Q: The target is a bacterial DUF2017 domain-containing protein: MELDEWLADTDALAALDAAYAAAWEATDSELLALCRDRMAMLLRHQPTLDSLTDDDRRELSAWPTSTTLTDVQRAALDFTEQYVVDVSSLTDAHADALRAHLDDSAFATFVNALLVIEQRMSLELVLGGVL

The starting nanobody, numbered sequentially along its chain, is: QVQLVESGGGSVQPGGSLRLSCVVSGYTLRIVLRGWFRQVPGKGLEWVSGILSRIGITYYADSVKGRFTISQDNAKNTVYLQMNSLKPEDTAMYYCAALARPKGDLEYGPYWGKGTQVTVSS

Predicted structure:
């Protein structure tokens, strides 16, 4: 069963597409793209990985020790790492490090964007959107 | 391990109602999709309804729209299917399904219940 065929007969795909577009419009797109790409590396989302250069992949694999990432990028990647791997390991310190750079609205928008990206990526991984 | 257990099936007359439940238990799961599928003996599996669990969007097969309602109670790790205005063609084995990954596992996979029978006849 292909993702397009299964979801194309429902309102779910249209609603997900709308939520996805809205999340990217509401969030710093450069920051979100780094986190989307790291999420794809963790979850092995091949279509996203295929769009990365070898240099991008190498840098994101070593993000904790990167000298080229900004403080906000590192804080967002750290938050995203815990969010994806084990959300119970997210601490107030992870949130505070990111909130040092993002006001309340921007932080809430970023977290919502991670939820929407995970939702879309997970469906693509399991329901064969990459057939 | 992870267990999906359906309940609430049974026999009803046309026009009747049933409420199916599916409890997910075992390890903590990160669930991204919950749904119901059904199978008539000798036929393929048919998708019935689902919830995109991260963002809360519900959706339905055309054959059940307006008659069936899917909902979830995250505190109880339970998904429900309220089935109203039941028809003989709704007779099937109903399966609960989840697309999820266990805590500490980064690979999503499907999880299936063993099914609960719904029979609609006079």
């Amino acid at each position: 069963m292909e993702l397009d065929e299964w979801l194309a007969d429902t309102d779910a795909l249209a609603a997900l597409d709308a939520a996805y577009a809205a999340a990217w419009e509401a969030t710093d797109s450069e920051l979100l793209a780094l986190c989307r790409d790291r999420m794809a590396m963790l979850l092995r989302h091949q279509p996203t990985l295929d769009s990365l250069t070898d240099d991008d992949r190498r840098e994101l694999s070593a993000w904790p020790t990167s000298t080229t990432l900004t403080d906000v990028q590192r804080a967002a990647l750290d938050f995203t790492e815990q969010y994806v791997v084990d959300v119970s390991s997210l601490t107030d310190a992870h949130a505070d490090a990111l909130r040092a750079h993002l006001d309340d609205s921007a932080f809430a928008t970023f977290v919502n964007a991670l939820l929407v990206i995970e939702q879309r990526m997970s469906l693509e991984l399991v329901l064969g959107g990459v057939l | 391990q992870v267990q999906l257990v359906e309940s609430g099936g049974g026999s009803v007359q046309p026009g009747g109602s049933l409420r199916l439940s599916c409890v997910v238990s075992g390890y903590t799961l990160r669930i991204v999709l919950r749904g119901w599928f059904r199978q008539v003996p000798g036929k393929g599996l048919e998708w019935v309804s689902g919830i995109l669990s991260r963002i809360g969007i519900t959706y339905y097969a055309d054959s059940v729209k307006g008659r069936f309602t899917i909902s979830q109670d995250n505190a109880k790790n339970t998904v429900y299917l309220q089935m109203n205005s039941l028809k003989p063609e709704d007779t099937a084995m109903y399966y609960c399904a989840a697309l999820a990954r266990p805590k500490g596992d980064l690979e999503y996979g499907p999880y299936w219940g063993k099914g609960t029978q719904v029979t609609v006849s006079s």

A: All structures and binding effects here are predictions, with no binder made or measured.

Q: The nanobody's Val32 touches target Gln119 and Ser122, and its Leu99 touches target Val126 and Leu127. Does mutating valine 32 to isoleucine and leucine 99 to tyrosine cost affinity?

A: No, predicted affinity rises, and this becomes the working design. Ile32 keeps the same contacts, while Tyr99 trades target Leu127 for Leu3 and Trp6. Its ring may cover this hydrophobic patch better, though either mutation could be responsible.

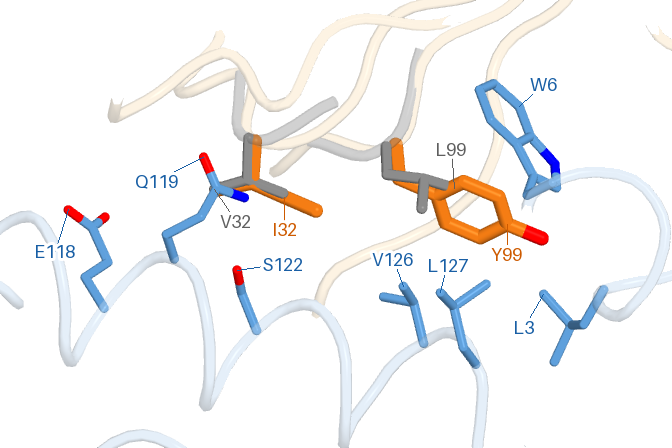
Valine 32 to isoleucine and leucine 99 to tyrosine, old side chains gray and new orange, with target Leu3, Trp6, Ser122 and Val126 in blue. The close-ups each come from a single predicted structure, whose polar contacts are dashed; the text counts only contacts that most of the models share.

Q: In CDR2, Leu52 rests against target Leu16, Gln119 and Leu123, and Tyr59 hydrogen-bonds to target Trp6's backbone. With leucine 52 to isoleucine and tyrosine 59 to phenylalanine, is the binder less sticky?

A: Yes, far less in the prediction. Ile52 retains only target Leu123, perhaps because it branches differently, and Phe59 lacks the hydroxyl for that hydrogen bond.

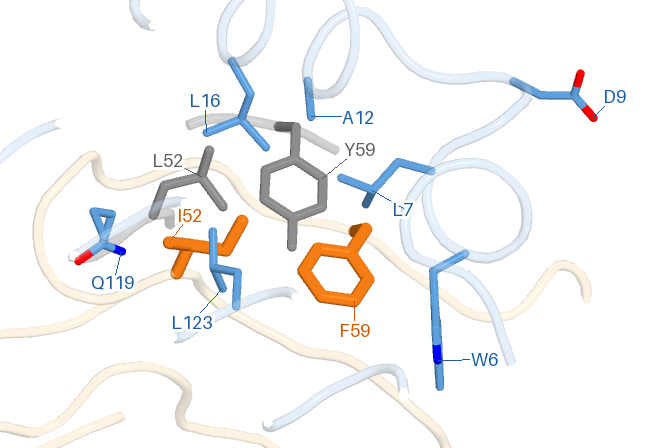
Leucine 52 to isoleucine and tyrosine 59 to phenylalanine, with target Trp6, Leu16 and Leu123.

Q: Ala98 in CDR3 only grazes target Trp6. Would alanine 98 to valine be a step backward?

A: No, predicted binding stands about still, and alanine stays. Valine also just grazes Trp6, so its bulk seems to add little.

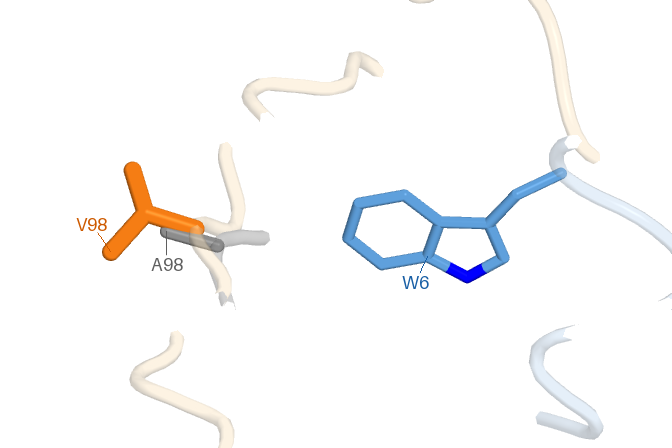
Alanine 98 to valine, with target Trp6.

Q: The binder's Ile57 lies against target Ala12 and Ala15, near Leu52's patch. Do leucine 52 to glycine and isoleucine 57 to alanine lower affinity?

A: Yes, predicted affinity falls sharply. No reliable bound arrangement emerges, plausibly because both mutations remove hydrophobic surface that meets the target's helices.

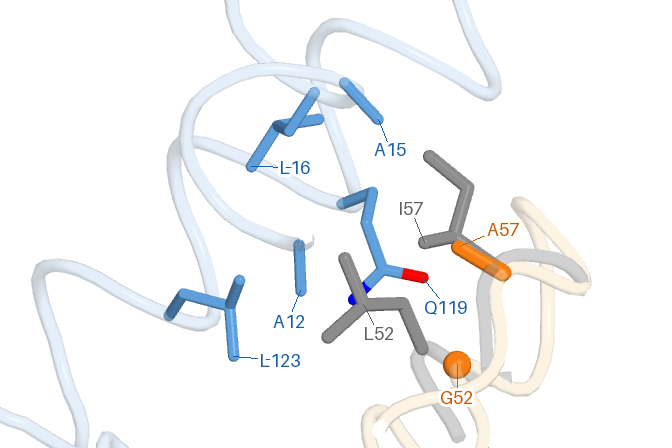
Leucine 52 to glycine and isoleucine 57 to alanine, overlaid on the earlier pose, with target Ala12, Ala15 and Leu16.

Q: Leu106 in CDR3 touches target Leu43. Does leucine 106 to histidine, paired with leucine 52 to isoleucine, loosen the grip?

A: Yes, the modelled grip is far weaker, and the binder's placement is uncertain. Both designs containing Ile52 fare badly, which casts suspicion on it without isolating it.

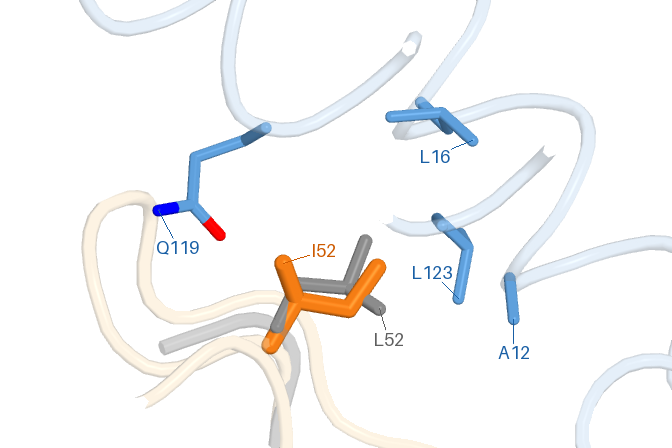
Leucine 52 to isoleucine, with target Leu16, Gln119 and Leu123.

Q: The binder's Tyr59 contacts target Trp6 and Ala12, and its Tyr108 covers target Ser122, Leu125 and Val126. Would tyrosine 59 to histidine and tyrosine 108 to valine be a setback?

A: Yes, computed binding worsens greatly. His59 keeps the bond to target Trp6's backbone, but Val108 reaches only target Val126, so lost coverage of that helix is a likely contributor.

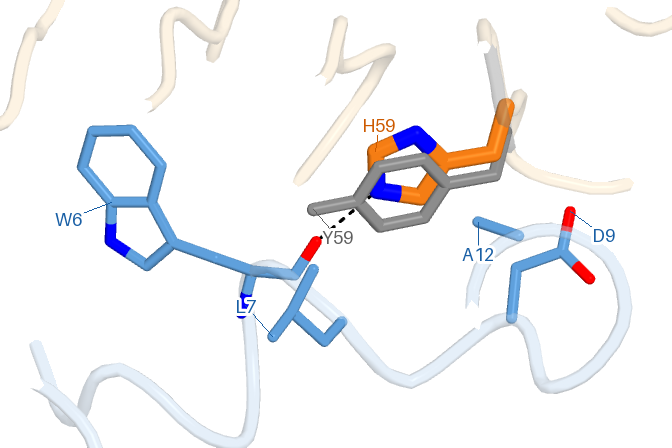
Tyrosine 59 to histidine, with target Trp6, Leu7, Asp9 and Ala12.

Q: Arg34 in CDR1 hardly meets target Trp6. Does the arginine 34 to alanine variant lose affinity?

A: No, it gains predicted affinity, and Ala34 joins the working design. Alanine makes no new contact, and shifts elsewhere go both ways, so contacts do not explain the gain. Removing a bulky charge beside a hydrophobic patch may help.

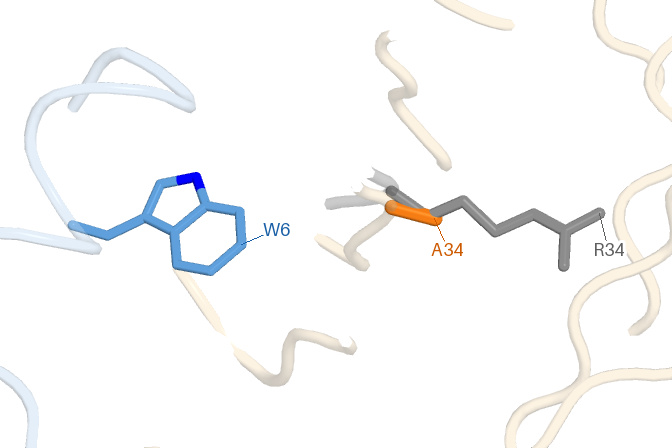
Arginine 34 to alanine, with target Trp6.

Q: The binder's Leu52 now touches target Ala12, Leu16 and Gln119, while its Asp105 brushes target Arg44. With leucine 52 to asparagine and aspartate 105 to serine, is it less sticky?

A: Yes, it is expected to be much less sticky, and no dependable pose appears. A polar amide probably suits Leu52's largely oily site poorly, though Ser105 may contribute.

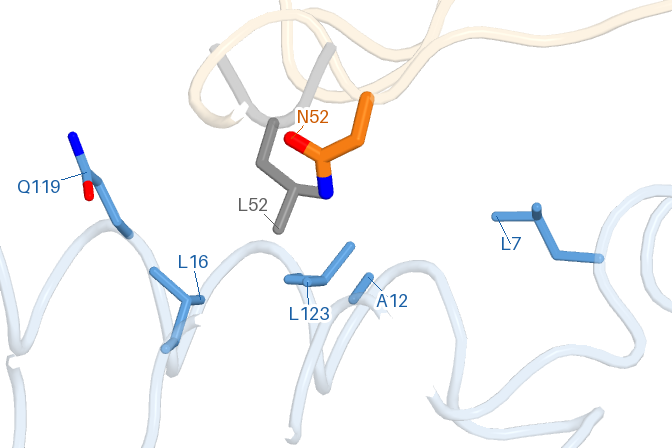
Leucine 52 to asparagine, with target Ala12, Leu16 and Gln119.

Q: The binder's Gly35 and Gly50 both make marginal contact with target Trp6. Would glycine 35 to alanine and glycine 50 to tryptophan be a step backward?

A: Yes, a large one for predicted binding. The complex cannot be modelled with confidence, possibly because there is no room for a second tryptophan beside the target's own.

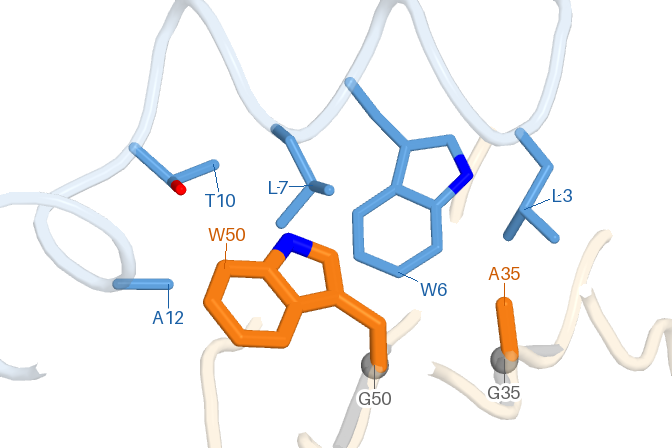
Glycine 35 to alanine and glycine 50 to tryptophan, overlaid on the earlier pose, with target Trp6, Leu7 and Thr10.

Q: In CDR3, Lys103 has no lasting contact and Pro110 skims target Leu3. Do lysine 103 to glutamate and proline 110 to leucine cost affinity?

A: No, computed affinity improves, and both enter the working design. Leu110 settles against target Leu3, and Glu103 hydrogen-bonds to target Val87's backbone. These additions may outweigh repulsion between Glu103 and nearby target Asp86, but their shares cannot be separated.

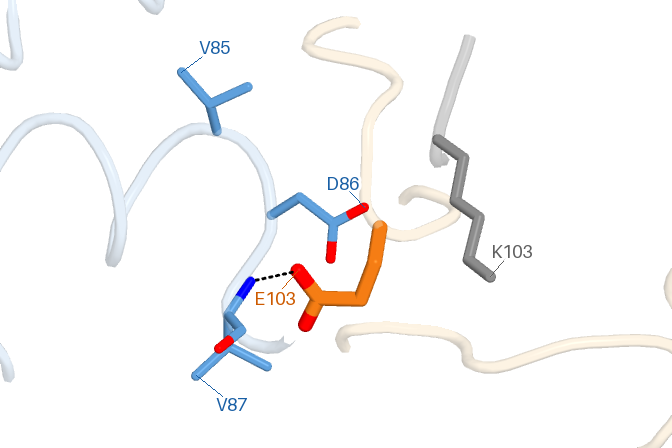
Lysine 103 to glutamate, with target Val85, Asp86 and Val87.

Q: The binder's Leu52 again meets target Leu16, Gln119 and Leu123, and its Tyr108 covers target Ser122, Leu125 and Val126. Do leucine 52 to phenylalanine and tyrosine 108 to asparagine weaken its hold?

A: Yes, the predicted hold weakens. Phe52 adds target Ala12 and Leu13, but Asn108 nearly leaves the surface, which may be the greater effect.

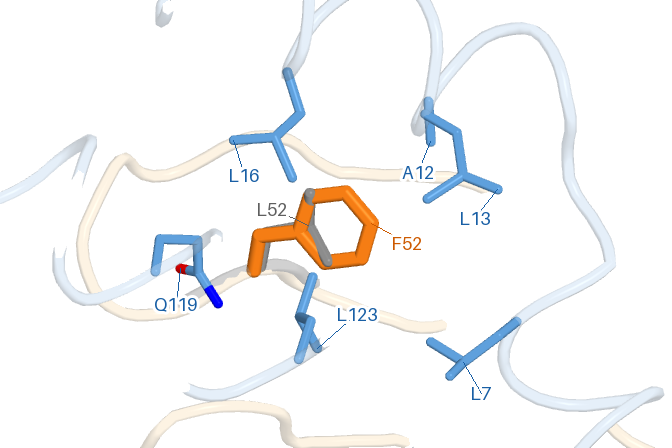
Leucine 52 to phenylalanine, with target Ala12, Leu13, Leu16 and Leu123.

Q: The binder's Tyr59 contacts target Trp6, Leu7 and Ala12, and its Gly104 shares a backbone hydrogen bond with target Val85. Would tyrosine 59 to methionine and glycine 104 to lysine set it back?

A: No, modelled binding is about level, and neither is kept. Met59 gives up target Trp6 and Leu7, while Lys104 keeps the backbone bond and adds a salt bridge to target Asp86. The effects may cancel.

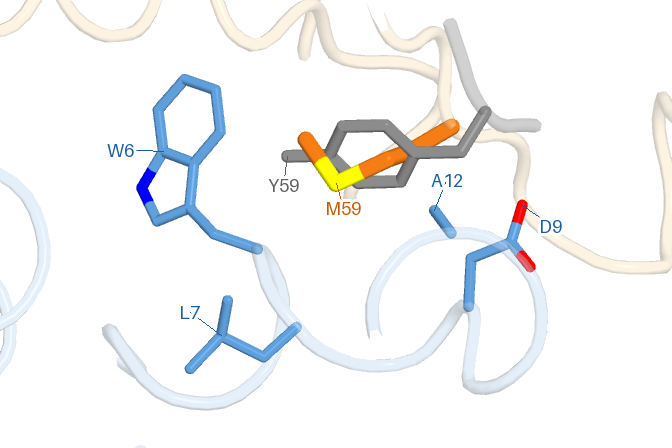
Tyrosine 59 to methionine, with target Trp6, Asp9 and Ala12.

Q: The binder's Leu33 bridges target Trp6 and Leu123, and its Leu106 now lies against target Leu42, Val84 and Val85. Do leucine 33 to lysine and leucine 106 to phenylalanine lower affinity?

A: Yes, much predicted affinity is lost. Lys33 forms a salt bridge with target Asp9 but leaves Leu123, and Phe106 finds no stable contact. New polar bonds apparently cannot replace the hydrophobic packing.

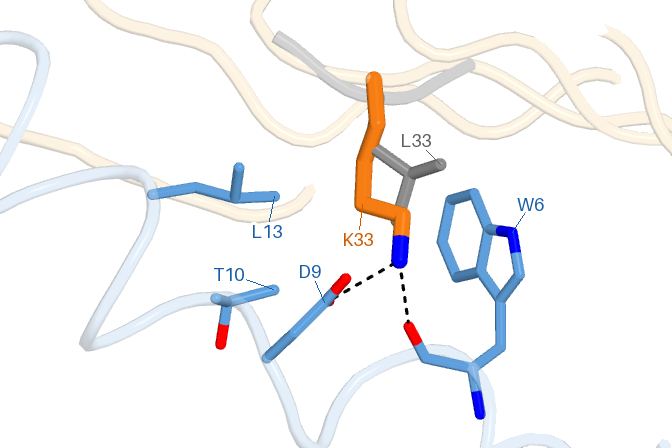
Leucine 33 to lysine, with the old binder overlaid on the new pose near target Trp6 and Asp9.

Q: The binder's Tyr99 spans target Leu3, Trp6, Val126 and Leu127. With tyrosine 99 to proline, is it less sticky?

A: Yes, far less by prediction. Pro99 retains only target Val126. The ring probably matters because it reaches two helices, and proline may also distort CDR3.

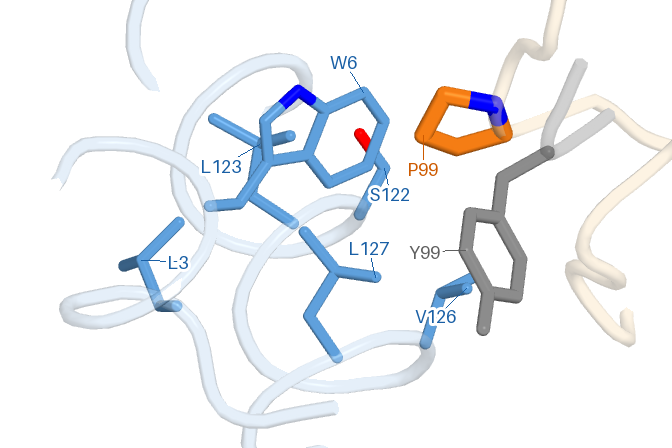
Tyrosine 99 to proline, with target Leu3, Trp6, Val126 and Leu127.

Q: The binder's Arg54 touches target Glu118 and Gln119, and its Glu103 touches target Asp86 and Val87. Would arginine 54 to glutamine and glutamate 103 to arginine be a step backward?

A: Yes, predicted binding worsens. Gln54 gains a hydrogen bond to target Tyr83 but leaves Glu118, and Arg103 loses the bond to target Val87. Either loss could outweigh the better charge match with target Asp86.

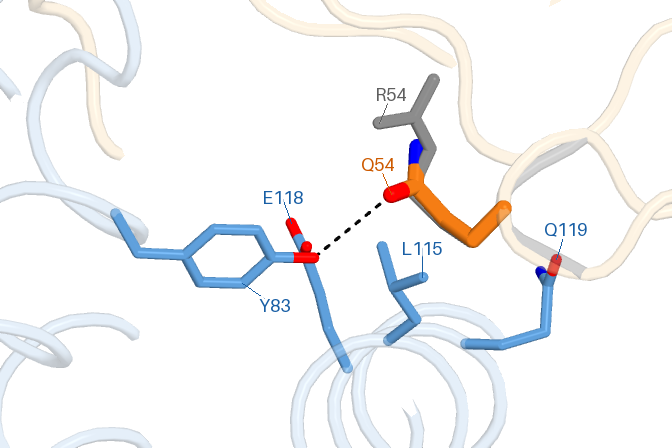
Arginine 54 to glutamine, with target Tyr83, Glu118 and Gln119.

Q: Gly35 in CDR1 scarcely reaches target Trp6. Does the glycine 35 to isoleucine variant lose affinity?

A: No, computed affinity is roughly preserved, and glycine stays. Ile35 makes no consistent target contact. This tolerance of bulk suggests that Trp50 is the likelier problem in the earlier pair.

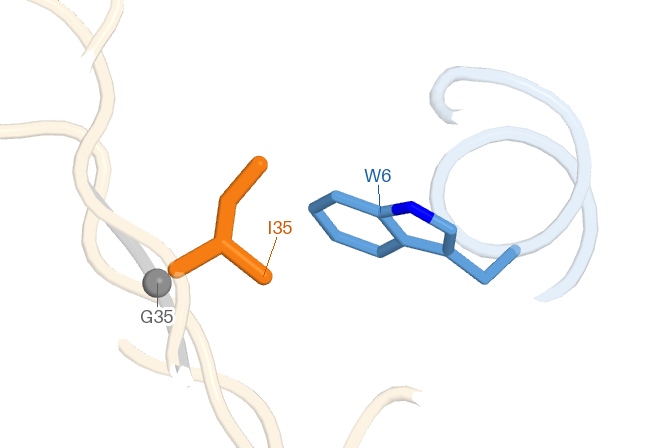
Glycine 35 to isoleucine, with target Trp6.

Q: The binder's Leu33 sits against target Trp6 and Leu123, and its Ile57 against target Ala12 and Ala15. Do leucine 33 to aspartate and isoleucine 57 to valine loosen the grip?

A: Yes, the expected grip is far weaker, with no trustworthy pose. Burying a charge at position 33 is a plausible cause, consistent with the lysine design, though neither mutation appears alone.

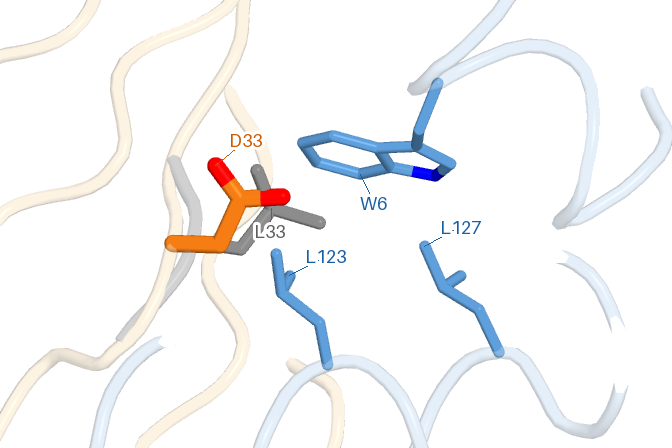
Leucine 33 to aspartate, overlaid on the earlier pose, with target Trp6, Leu123 and Leu127.

Q: The binder's Tyr108 still covers target Ser122, Leu125 and Val126. Would tyrosine 108 to asparagine alone be a setback?

A: Yes, modelled binding worsens. Asn108 merely brushes target Ser122, and is probably too short and polar for this patch. That could also account for the loss when it accompanies Phe52.

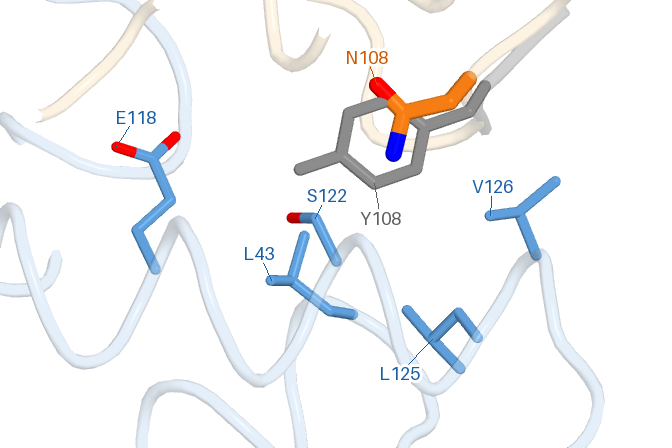
Tyrosine 108 to asparagine, with target Ser122, Leu125 and Val126.

Q: Which design is best overall?

A: It carries valine 32 to isoleucine, arginine 34 to alanine, leucine 99 to tyrosine, lysine 103 to glutamate and proline 110 to leucine. It is predicted to bind far better than the start, with a confidently modelled interface.

Its sequence is: QVQLVESGGGSVQPGGSLRLSCVVSGYTLRIILAGWFRQVPGKGLEWVSGILSRIGITYYADSVKGRFTISQDNAKNTVYLQMNSLKPEDTAMYYCAAYARPEGDLEYGLYWGKGTQVTVSS

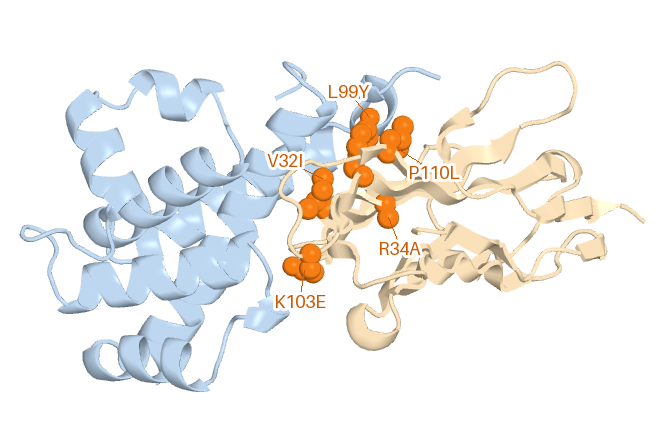
The final complex, with the target pale blue, the binder pale orange and the mutated side chains as orange spheres.

Q: What does this target want from a binder?

A: The predictions favor hydrophobic coverage of the target's helices around Trp6 and from Gln119 to Leu127. The clearest evidence supports the binder's large aromatic Tyr99 and Tyr108, and alanine over arginine at 34. Paired mutations suggest keeping leucines at 33, 52, 106 and 110 and isoleucines at 32 and 57.

Polar contacts complete the modelled interface. The binder's backbone at 32 and 53 to 55 bonds to target Gln119, its Arg30 pairs with target Glu118, and its CDR3 bonds to the target backbone at Val84, Val85 and Val87.

The predictions disfavor proline at binder position 99 and smaller side chains at 108. With less certainty, they also disfavor charge at 33, tryptophan at 50, and tiny, polar or beta-branched residues at 52.